# Fitting a nanobody to a response regulator

A surface of helices and loops, with charged side chains beside greasy ones and stretches of exposed backbone, poses a chemical problem. A binder must displace water from it and repay each polar group it buries. Which side chains strike that bargain?

The target is a response regulator from Myxococcia, possibly a single domain of the protein: MPTTSDSSCSVLVVEDAVSAGSTLARLLREDGYEVEVVLDGEAAMHRLARAPTPDVLVTDYRLPRADGLEVATFGRRLHPDLGVVMVTSYPEVIARIAPRADVPTVMLSKPLIYAELTRVLEAMSARLLAPA

The starting binder is a nanobody: QVKLEESGGGSVQTGGSLRLTCAASGRTSIIRIVGWFRQAPGKEREFVSGITIRHGYTGYADSVKGRFTISRDNAKNTVDLQMNSLKPEDTAIYYCAAARRILRRPFTEDFDYWGQGTQVTVSS

The predicted pose of the binder on its target:
Amino acid sequence: MPTTSDSSCSVLVVEDAVSAGSTLARLLREDGYEVEVVLDGEAAMHRLARAPTPDVLVTDYRLPRADGLEVATFGRRLHPDLGVVMVTSYPEVIARIAPRADVPTVMLSKPLIYAELTRVLEAMSARLLAPA
Amino acid sequence: QVKLEESGGGSVQTGGSLRLTCAASGRTSIIRIVGWFRQAPGKEREFVSGITIRHGYTGYADSVKGRFTISRDNAKNTVDLQMNSLKPEDTAIYYCAAARRILRRPFTEDFDYWGQGTQVTVSS
Repeated sequence: MPTTSDSSCSVLVVEDAVSAGSTLARLLREDGYEVEVVLDGEAAMHRLARAPTPDVLVTDYRLPRADGLEVATFGRRLHPDLGVVMVTSYPEVIARIAPRADVPTVMLSKPLIYAELTRVLEAMSARLLAPA
Repeated sequence: QVKLEESGGGSVQTGGSLRLTCAASGRTSIIRIVGWFRQAPGKEREFVSGITIRHGYTGYADSVKGRFTISRDNAKNTVDLQMNSLKPEDTAIYYCAAARRILRRPFTEDFDYWGQGTQVTVSS
């Protein structure tokens, strides 16, 4: 099997519903993303601490064992360039993530509309296409 | 398979404009990113501009930002590069390239399909 290139946009999905996470991962992989799925915030933080670092975190705000805000804050502290997509019914939570002008943080409302997710992910990837 | 064909190259004086078109054919539904690269004599191939196919987000090399504009027409399966305010240092063979994956960095080795190239020459 071909290995994933290190230039592929890699996405970490945090989703406690196994069926929903598997479906989202399949759709994103079909659209050209490298995707990993974890089931809770503790697993997400463990994964974010290991190389290779994901480019984007997609997380629900409400997760078992740790909330999505805690995961995003942890990930951003380790990797200031981490893109964050928070899926939530509570839009005010995005202000609690340490804002960075050059680092994308986007809130998407529930229910998640797949085309809105891919729009945000492409925008985050396109910012990285510019030479650093 | 995917085939890419560039057109619109040619010669122009400094300050002039050219429009390159990349026409894609075959299994175009698998393309996620189209990029333009260029190679001047004695230099390595370098990224110029790229566009995501589904939503149309764009990226540019610093050397062309503000002068070049990339756009796509999904109905025609084309991607255009409008090149304005051309300089002699823009002289190169320009290549269209397509990737099946969403890329965070436009490395040459990660593009799956390549056109044959079109010459752009900018004279003083």

All structures and binding effects here come from computation, not from experiment. Residues are numbered sequentially along each chain, without an antibody scheme.

In the starting model, the binder's CDR2 loop lies against the target helix bearing R119 and E122, CDR1 meets target D31, and CDR3 runs along target residues 6 to 9. Each mutant is compared with the parent sequence, the best design so far, and its mutations are carried forward only where stated.

## 1. What does I102R + F107S do?

This mutant is predicted to diminish binding. In the parent, binder I102 packs against target C9, G32 and Y33 and forms backbone hydrogen bonds with the first two, while binder F107 only grazes target S7. Arginine may bring unwelcome charge to the I102 site, but the mutant cannot be placed reliably enough to tell.

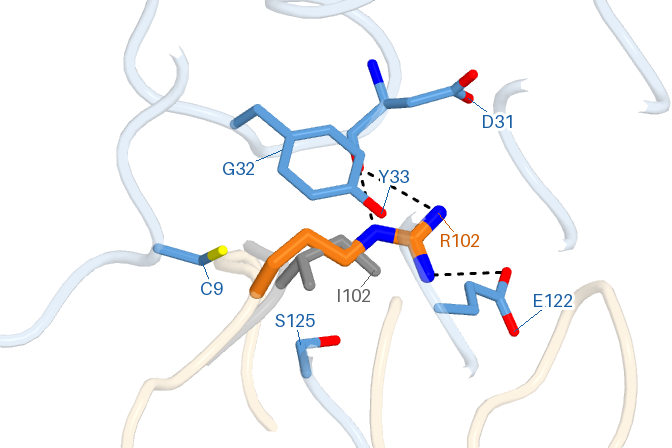
I102R near target C9, G32 and Y33, with the old side chain gray, the new one orange and the target blue. Throughout, dashed lines are the polar contacts of just the one model drawn; a bond that most other predictions lack is treated as absent in the text.

## 2. How does R54Y + Y57N fare?

The pair is predicted to diminish binding sharply. Binder R54 forms a salt bridge with target D31, and binder Y57 rests on target R119, E122 and A123. The mutations remove both a charge and a broad packing surface from these positions, and no dependable pose emerges.

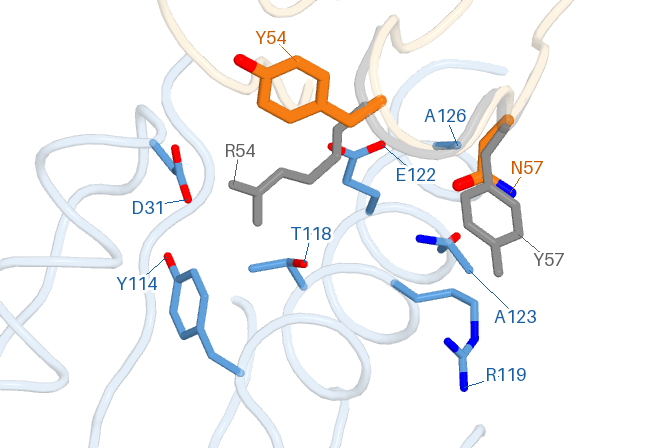
R54Y + Y57N with target D31, R119, E122 and A123.

## 3. What follows from R32H + L103Y?

Predicted binding is greatly diminished. Binder R32 pairs with target D31 and hydrogen-bonds to the backbone of E30, while binder L103 lies against target S7. Histidine is shorter than arginine and mostly neutral, and tyrosine needs more room than leucine. Either could matter, but the mutant's placement is uncertain.

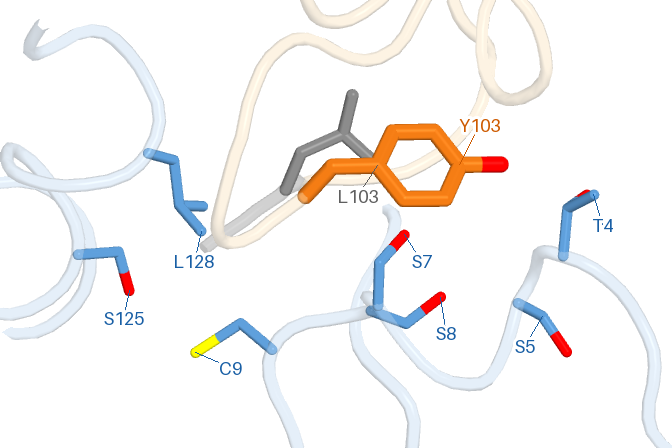
L103Y near target S7, C9 and S125.

## 4. What about F107Y + E109R?

This mutant is predicted to boost binding and becomes the parent sequence. Direct contacts hardly explain why: binder residue 107 still just brushes target S7, and 109 has no lasting partner. Elsewhere, binder F47 gains packing on target P131, and binder L103 loses a backbone hydrogen bond to target S125. Exchanging a negative charge for a positive one may suit the site's acidic residues from a distance.

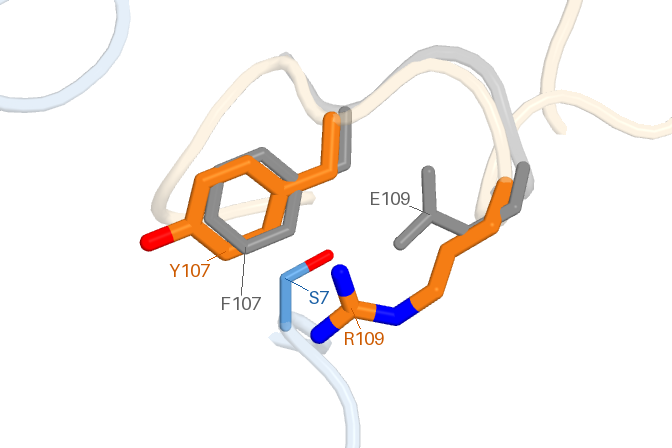
F107Y + E109R with target S7.

## 5. How does T52H + R101K compare?

These mutations are predicted to diminish binding. Binder H52 touches more of the target helix and hydrogen-bonds to S125, but gives up threonine's bond to target E122. Binder K101 pairs with target E34, leaving behind arginine's salt bridge to D6 and hydrogen bond to S8. The new partners apparently do not make up for the old.

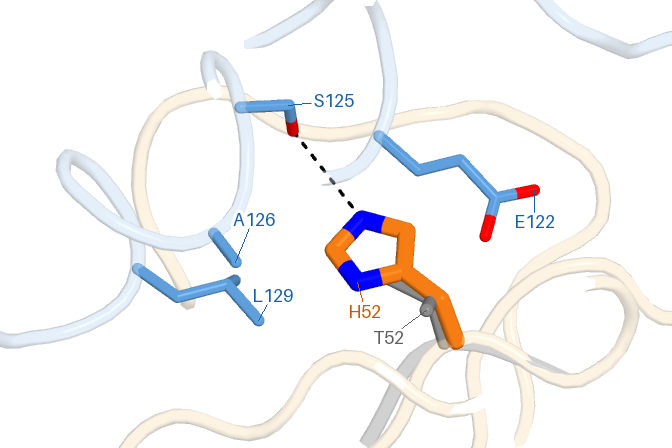
T52H beside target E122, S125 and A126.

## 6. What happens with Y57E + R105I?

Predicted binding is about unchanged, so the parent sequence stays. Binder E57 still packs on target E122 and A123, but loses tyrosine's contacts with R119 and A126. Binder I105 turns arginine's glancing contacts into packing on target S7 and A132, plus a backbone hydrogen bond with S7. A loss and a gain may cancel, or both may be small.

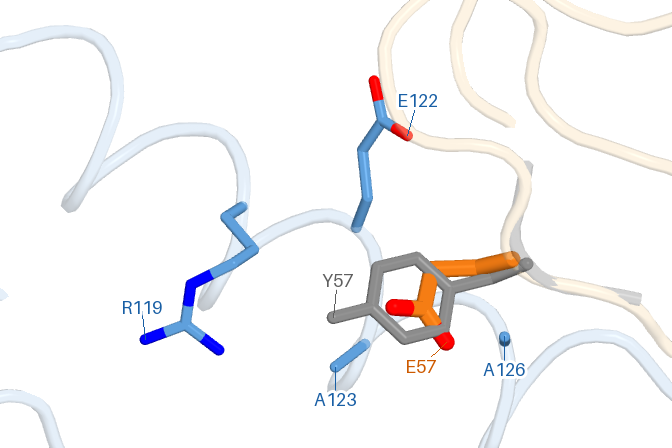
Y57E beside target R119, E122, A123 and A126.

## 7. What is the effect of R32K + R104V?

Together they are predicted to boost binding, and both enter the parent sequence. Binder K32 still packs on target D31, without arginine's salt bridge or hydrogen bonds. Binder V104 gives up a salt bridge to target D55, keeps its backbone bond with S7, and adds C9 and S125 to its packing on S7, D55 and L128. Binder F47 leaves target P131.

A compact nonpolar side chain plausibly fits among target C9 and L128 better than a long charged one, although valine's share of the gain is not isolated.

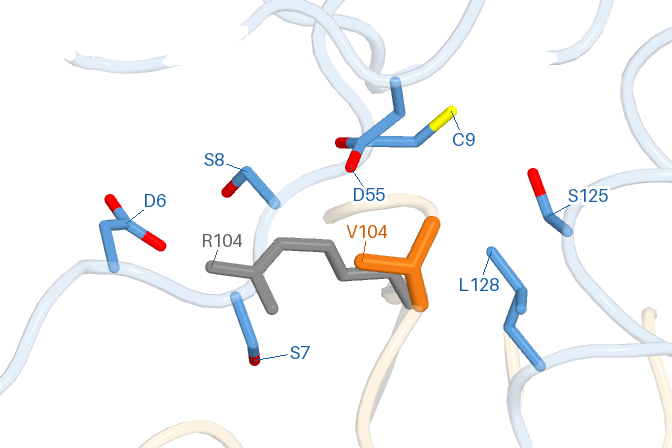
R104V among target S7, C9, D55, S125 and L128.

## 8. Where does Y57V + A99S lead?

The mutant is predicted to diminish binding severely, and it has no trustworthy pose. Valine offers less surface than binder Y57 for covering target R119, E122 and A123, yet the earlier glutamate mutant managed without a ring. Binder A99 has no regular target contact, so serine might act through the shape of CDR3.

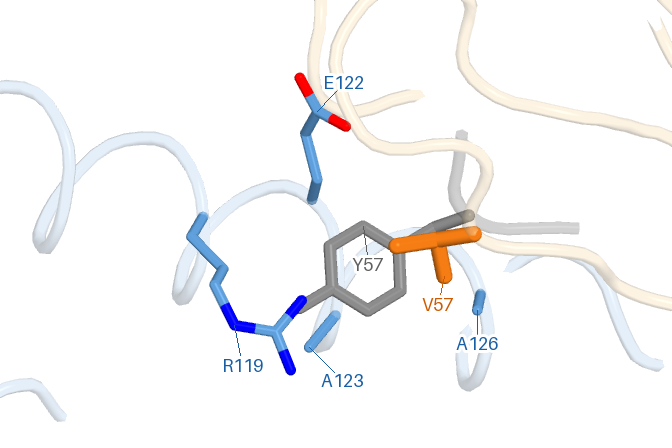
Y57V near target R119, E122 and A123.

## 9. What does H55R + R105Q bring?

It is predicted to diminish binding substantially. Binder H55 nestles against target T118, R119 and E122, hydrogen-bonding with each, while binder R105 contacts target S7. A longer, positive side chain at 55 could crowd the helix or repel target R119, though no reliable model of the complex supports that guess.

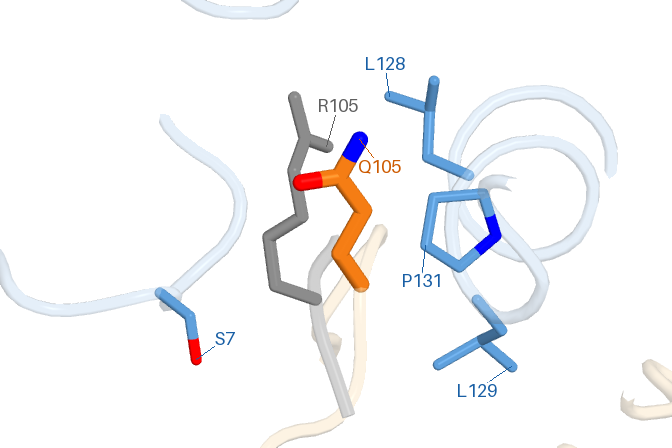
R105Q near target S7 and L128, with the mutant laid onto the parent's pose.

## 10. How does R54E + H55Y perform?

Binding is predicted to be heavily diminished. Binder E54 loses the salt bridge to target D31, a likely cost of reversing charge beside an acid. Binder Y55 retains much of histidine's contact with the helix. CDR3 is affected too: binder L103 gains packing, but I102 loses its hold on target C9 and R101 its bond to target S8.

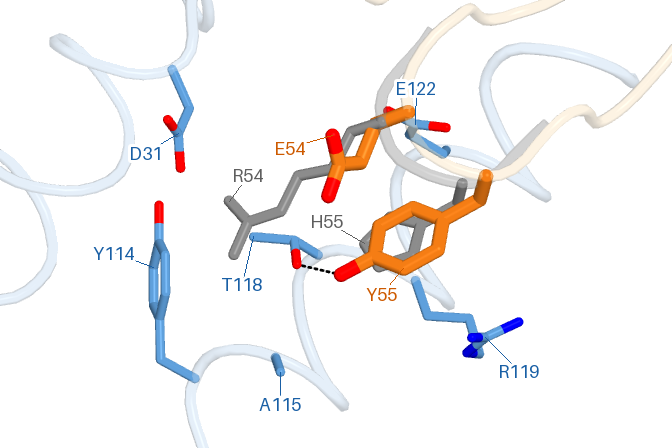
R54E + H55Y with target D31, T118, R119 and E122.

## 11. What comes of R54K + R109E?

This combination is predicted to diminish binding strongly. Binder K54 remains positive but only skims target D31, and residue 109, acidic again, loses its faint contact with target S5. Binder K32 also leaves target D31, and binder H55 leaves T118, despite new contacts elsewhere. Lysine may lack the needed reach, and the added negative charge may hurt as well.

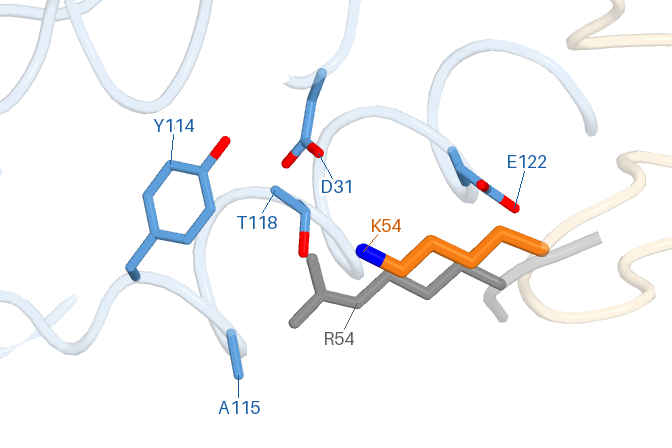
R54K near target D31, T118 and E122.

## 12. What does R105L + D110N change?

The prediction is for much diminished binding. Binder L105 loses arginine's backbone hydrogen bond and most of its packing with target S7, and binder Y107 also slips off that serine. Binder N110 keeps its bond to S7 and removes a negative charge near target D6, which looks helpful. A looser fit around S7 may outweigh that relief, but the contacts scarcely explain so large a drop.

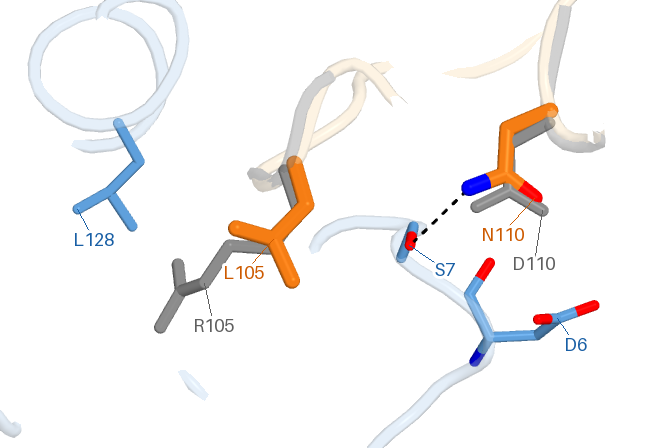
R105L + D110N with target D6, S7 and L128.

## 13. How does I102L + R109K turn out?

These conservative mutations are predicted to diminish binding. Binder L102 keeps its backbone bond with target G32, but loses both the bond and the packing with C9. Binder K109 has no persistent contact, and binder H55 lets go of target T118. Leucine branches farther from the backbone than isoleucine, which may shift how CDR3 sits.

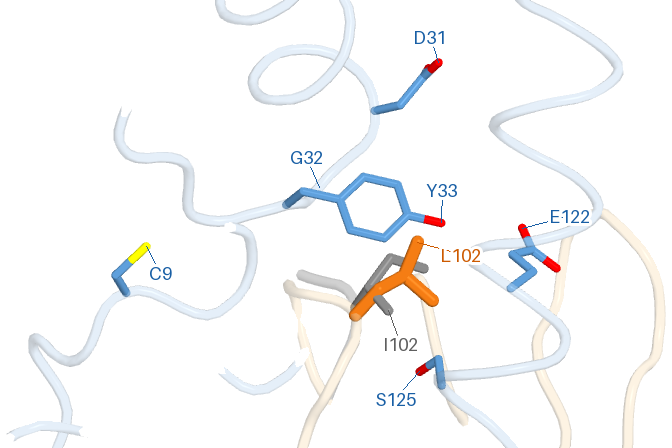
I102L among target C9, G32, Y33, E122 and S125.

## 14. What results from R54Y + R105L?

The pair is predicted to diminish binding drastically. Binder Y54 cannot replace arginine's salt bridge to target D31, and L105 replaces a residue that packs on target S7. No pose is dependable, and since both mutations have appeared in other poorly rated mutants, neither can be singled out.

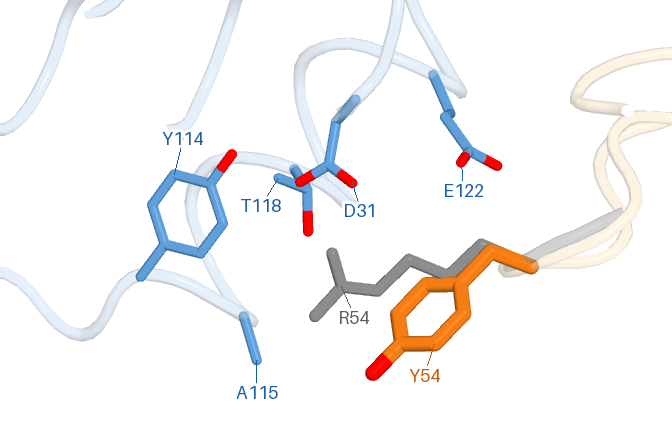
R54Y near target D31 and T118, with the mutant laid onto the parent's pose.

## 15. What about G59N + R101P?

A steep fall is predicted: this mutant diminishes modelled binding and cannot be positioned with confidence. Proline cannot reproduce binder R101's links to target D6 and S8, and it restricts the loop's backbone. Asparagine adds bulk where binder G59 lies just within reach of target A126 and A130.

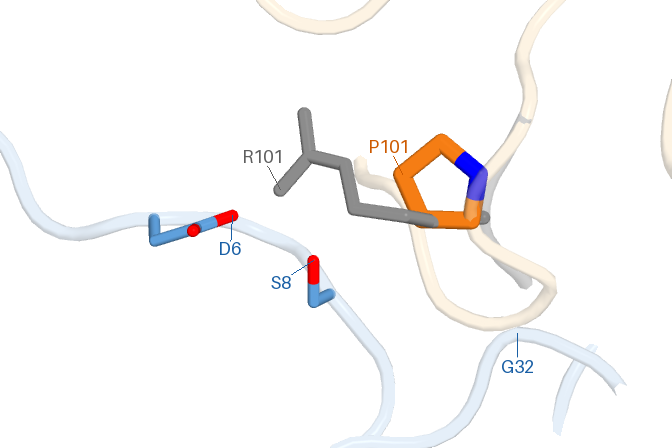
R101P near target D6, S8 and G32, with the mutant laid onto the parent's pose.

## 16. How does I53V + I102Y fare?

This mutant is predicted to boost binding and takes over as the parent sequence. Binder Y102 preserves both backbone bonds to target C9 and G32. Its packing on C9 gives way to packing on D31, and it gains a hydrogen bond to target E122. Binder L103 regains its bond to target S125, while binder H55 loses target T118, suggesting that this contact is dispensable.

A ring with a polar tip seems well suited to lie by target Y33 and reach an acid. Binder residue 53 makes no sustained contact, though an indirect contribution remains possible.

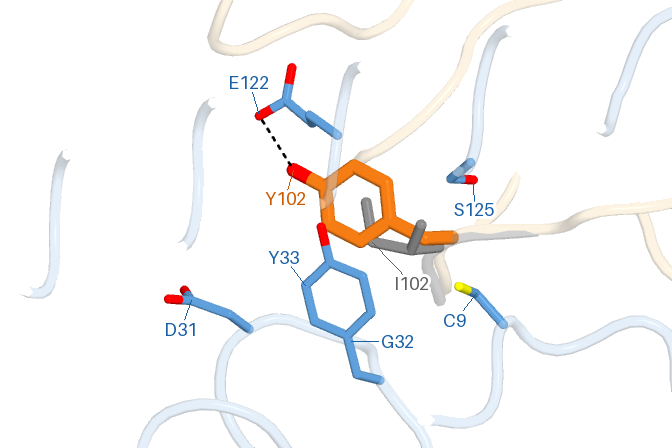
I102Y among target C9, D31, G32, Y33 and E122.

## 17. What does R54K + Y57V do?

It is predicted to diminish binding by a wide margin. Binder K54 keeps the salt bridge to target D31 this time, so that pairing alone is apparently not enough. Binder V57 exchanges packing on target R119 for A126, and binder L103 loses its bond to target S125. With a few contacts gained elsewhere, these changes only partly explain the drop.

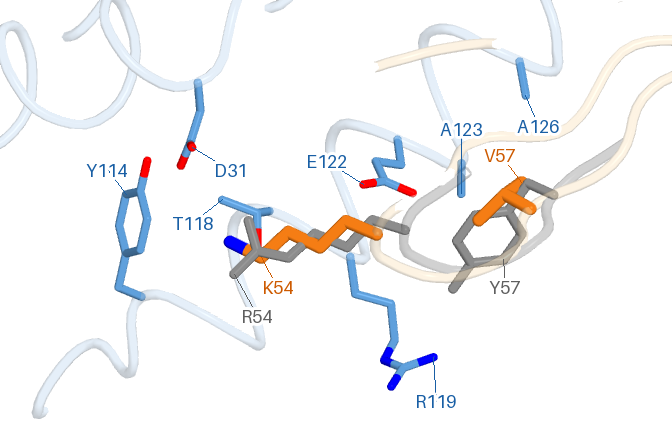
R54K + Y57V with target D31, R119, E122, A123 and A126.

## The resulting design and what the target favors

The best design is mutant 16, which carries R32K + I53V + I102Y + R104V + F107Y + E109R. Its interface is modelled with confidence, and together the mutations are predicted to boost binding greatly over the start.

Its sequence is: QVKLEESGGGSVQTGGSLRLTCAASGRTSIIKIVGWFRQAPGKEREFVSGITVRHGYTGYADSVKGRFTISRDNAKNTVDLQMNSLKPEDTAIYYCAAARRYLVRPYTRDFDYWGQGTQVTVSS

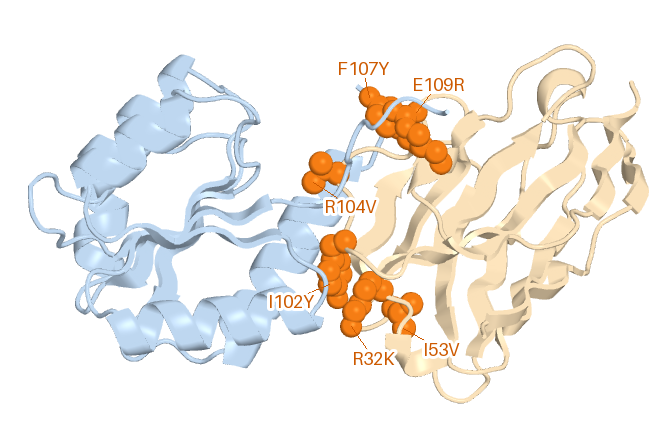
The final complex, with the target pale blue, the binder pale orange and side chains that differ from the start as orange spheres.

Every mutant changes two positions, so single-residue preferences are inferences. In CDR3, the predictions favor backbone pairing with target S7, C9 and G32. They favor tyrosine at binder 102, reaching target E122, and a small nonpolar side chain at 104, against target C9 and L128. Arginine at 101 serves target D6 and S8, and arginine at 109 may help from a distance.

In CDR2, they favor arginine at binder 54 facing target D31; every mutant replacing it, even with lysine, is predicted to bind far more weakly. Threonine at 52, histidine at 55 and tyrosine at 57 supply hydrogen bonds and packing around target R119, E122 and A123.

The predictions argue against acids at binder 54 and 109, proline at 101, valine at 57, leucine at 105, and arginine or leucine at 102. They do not reward every salt bridge: the favored design gives up those at binder 32 and 104 while keeping close packing and its backbone pairing.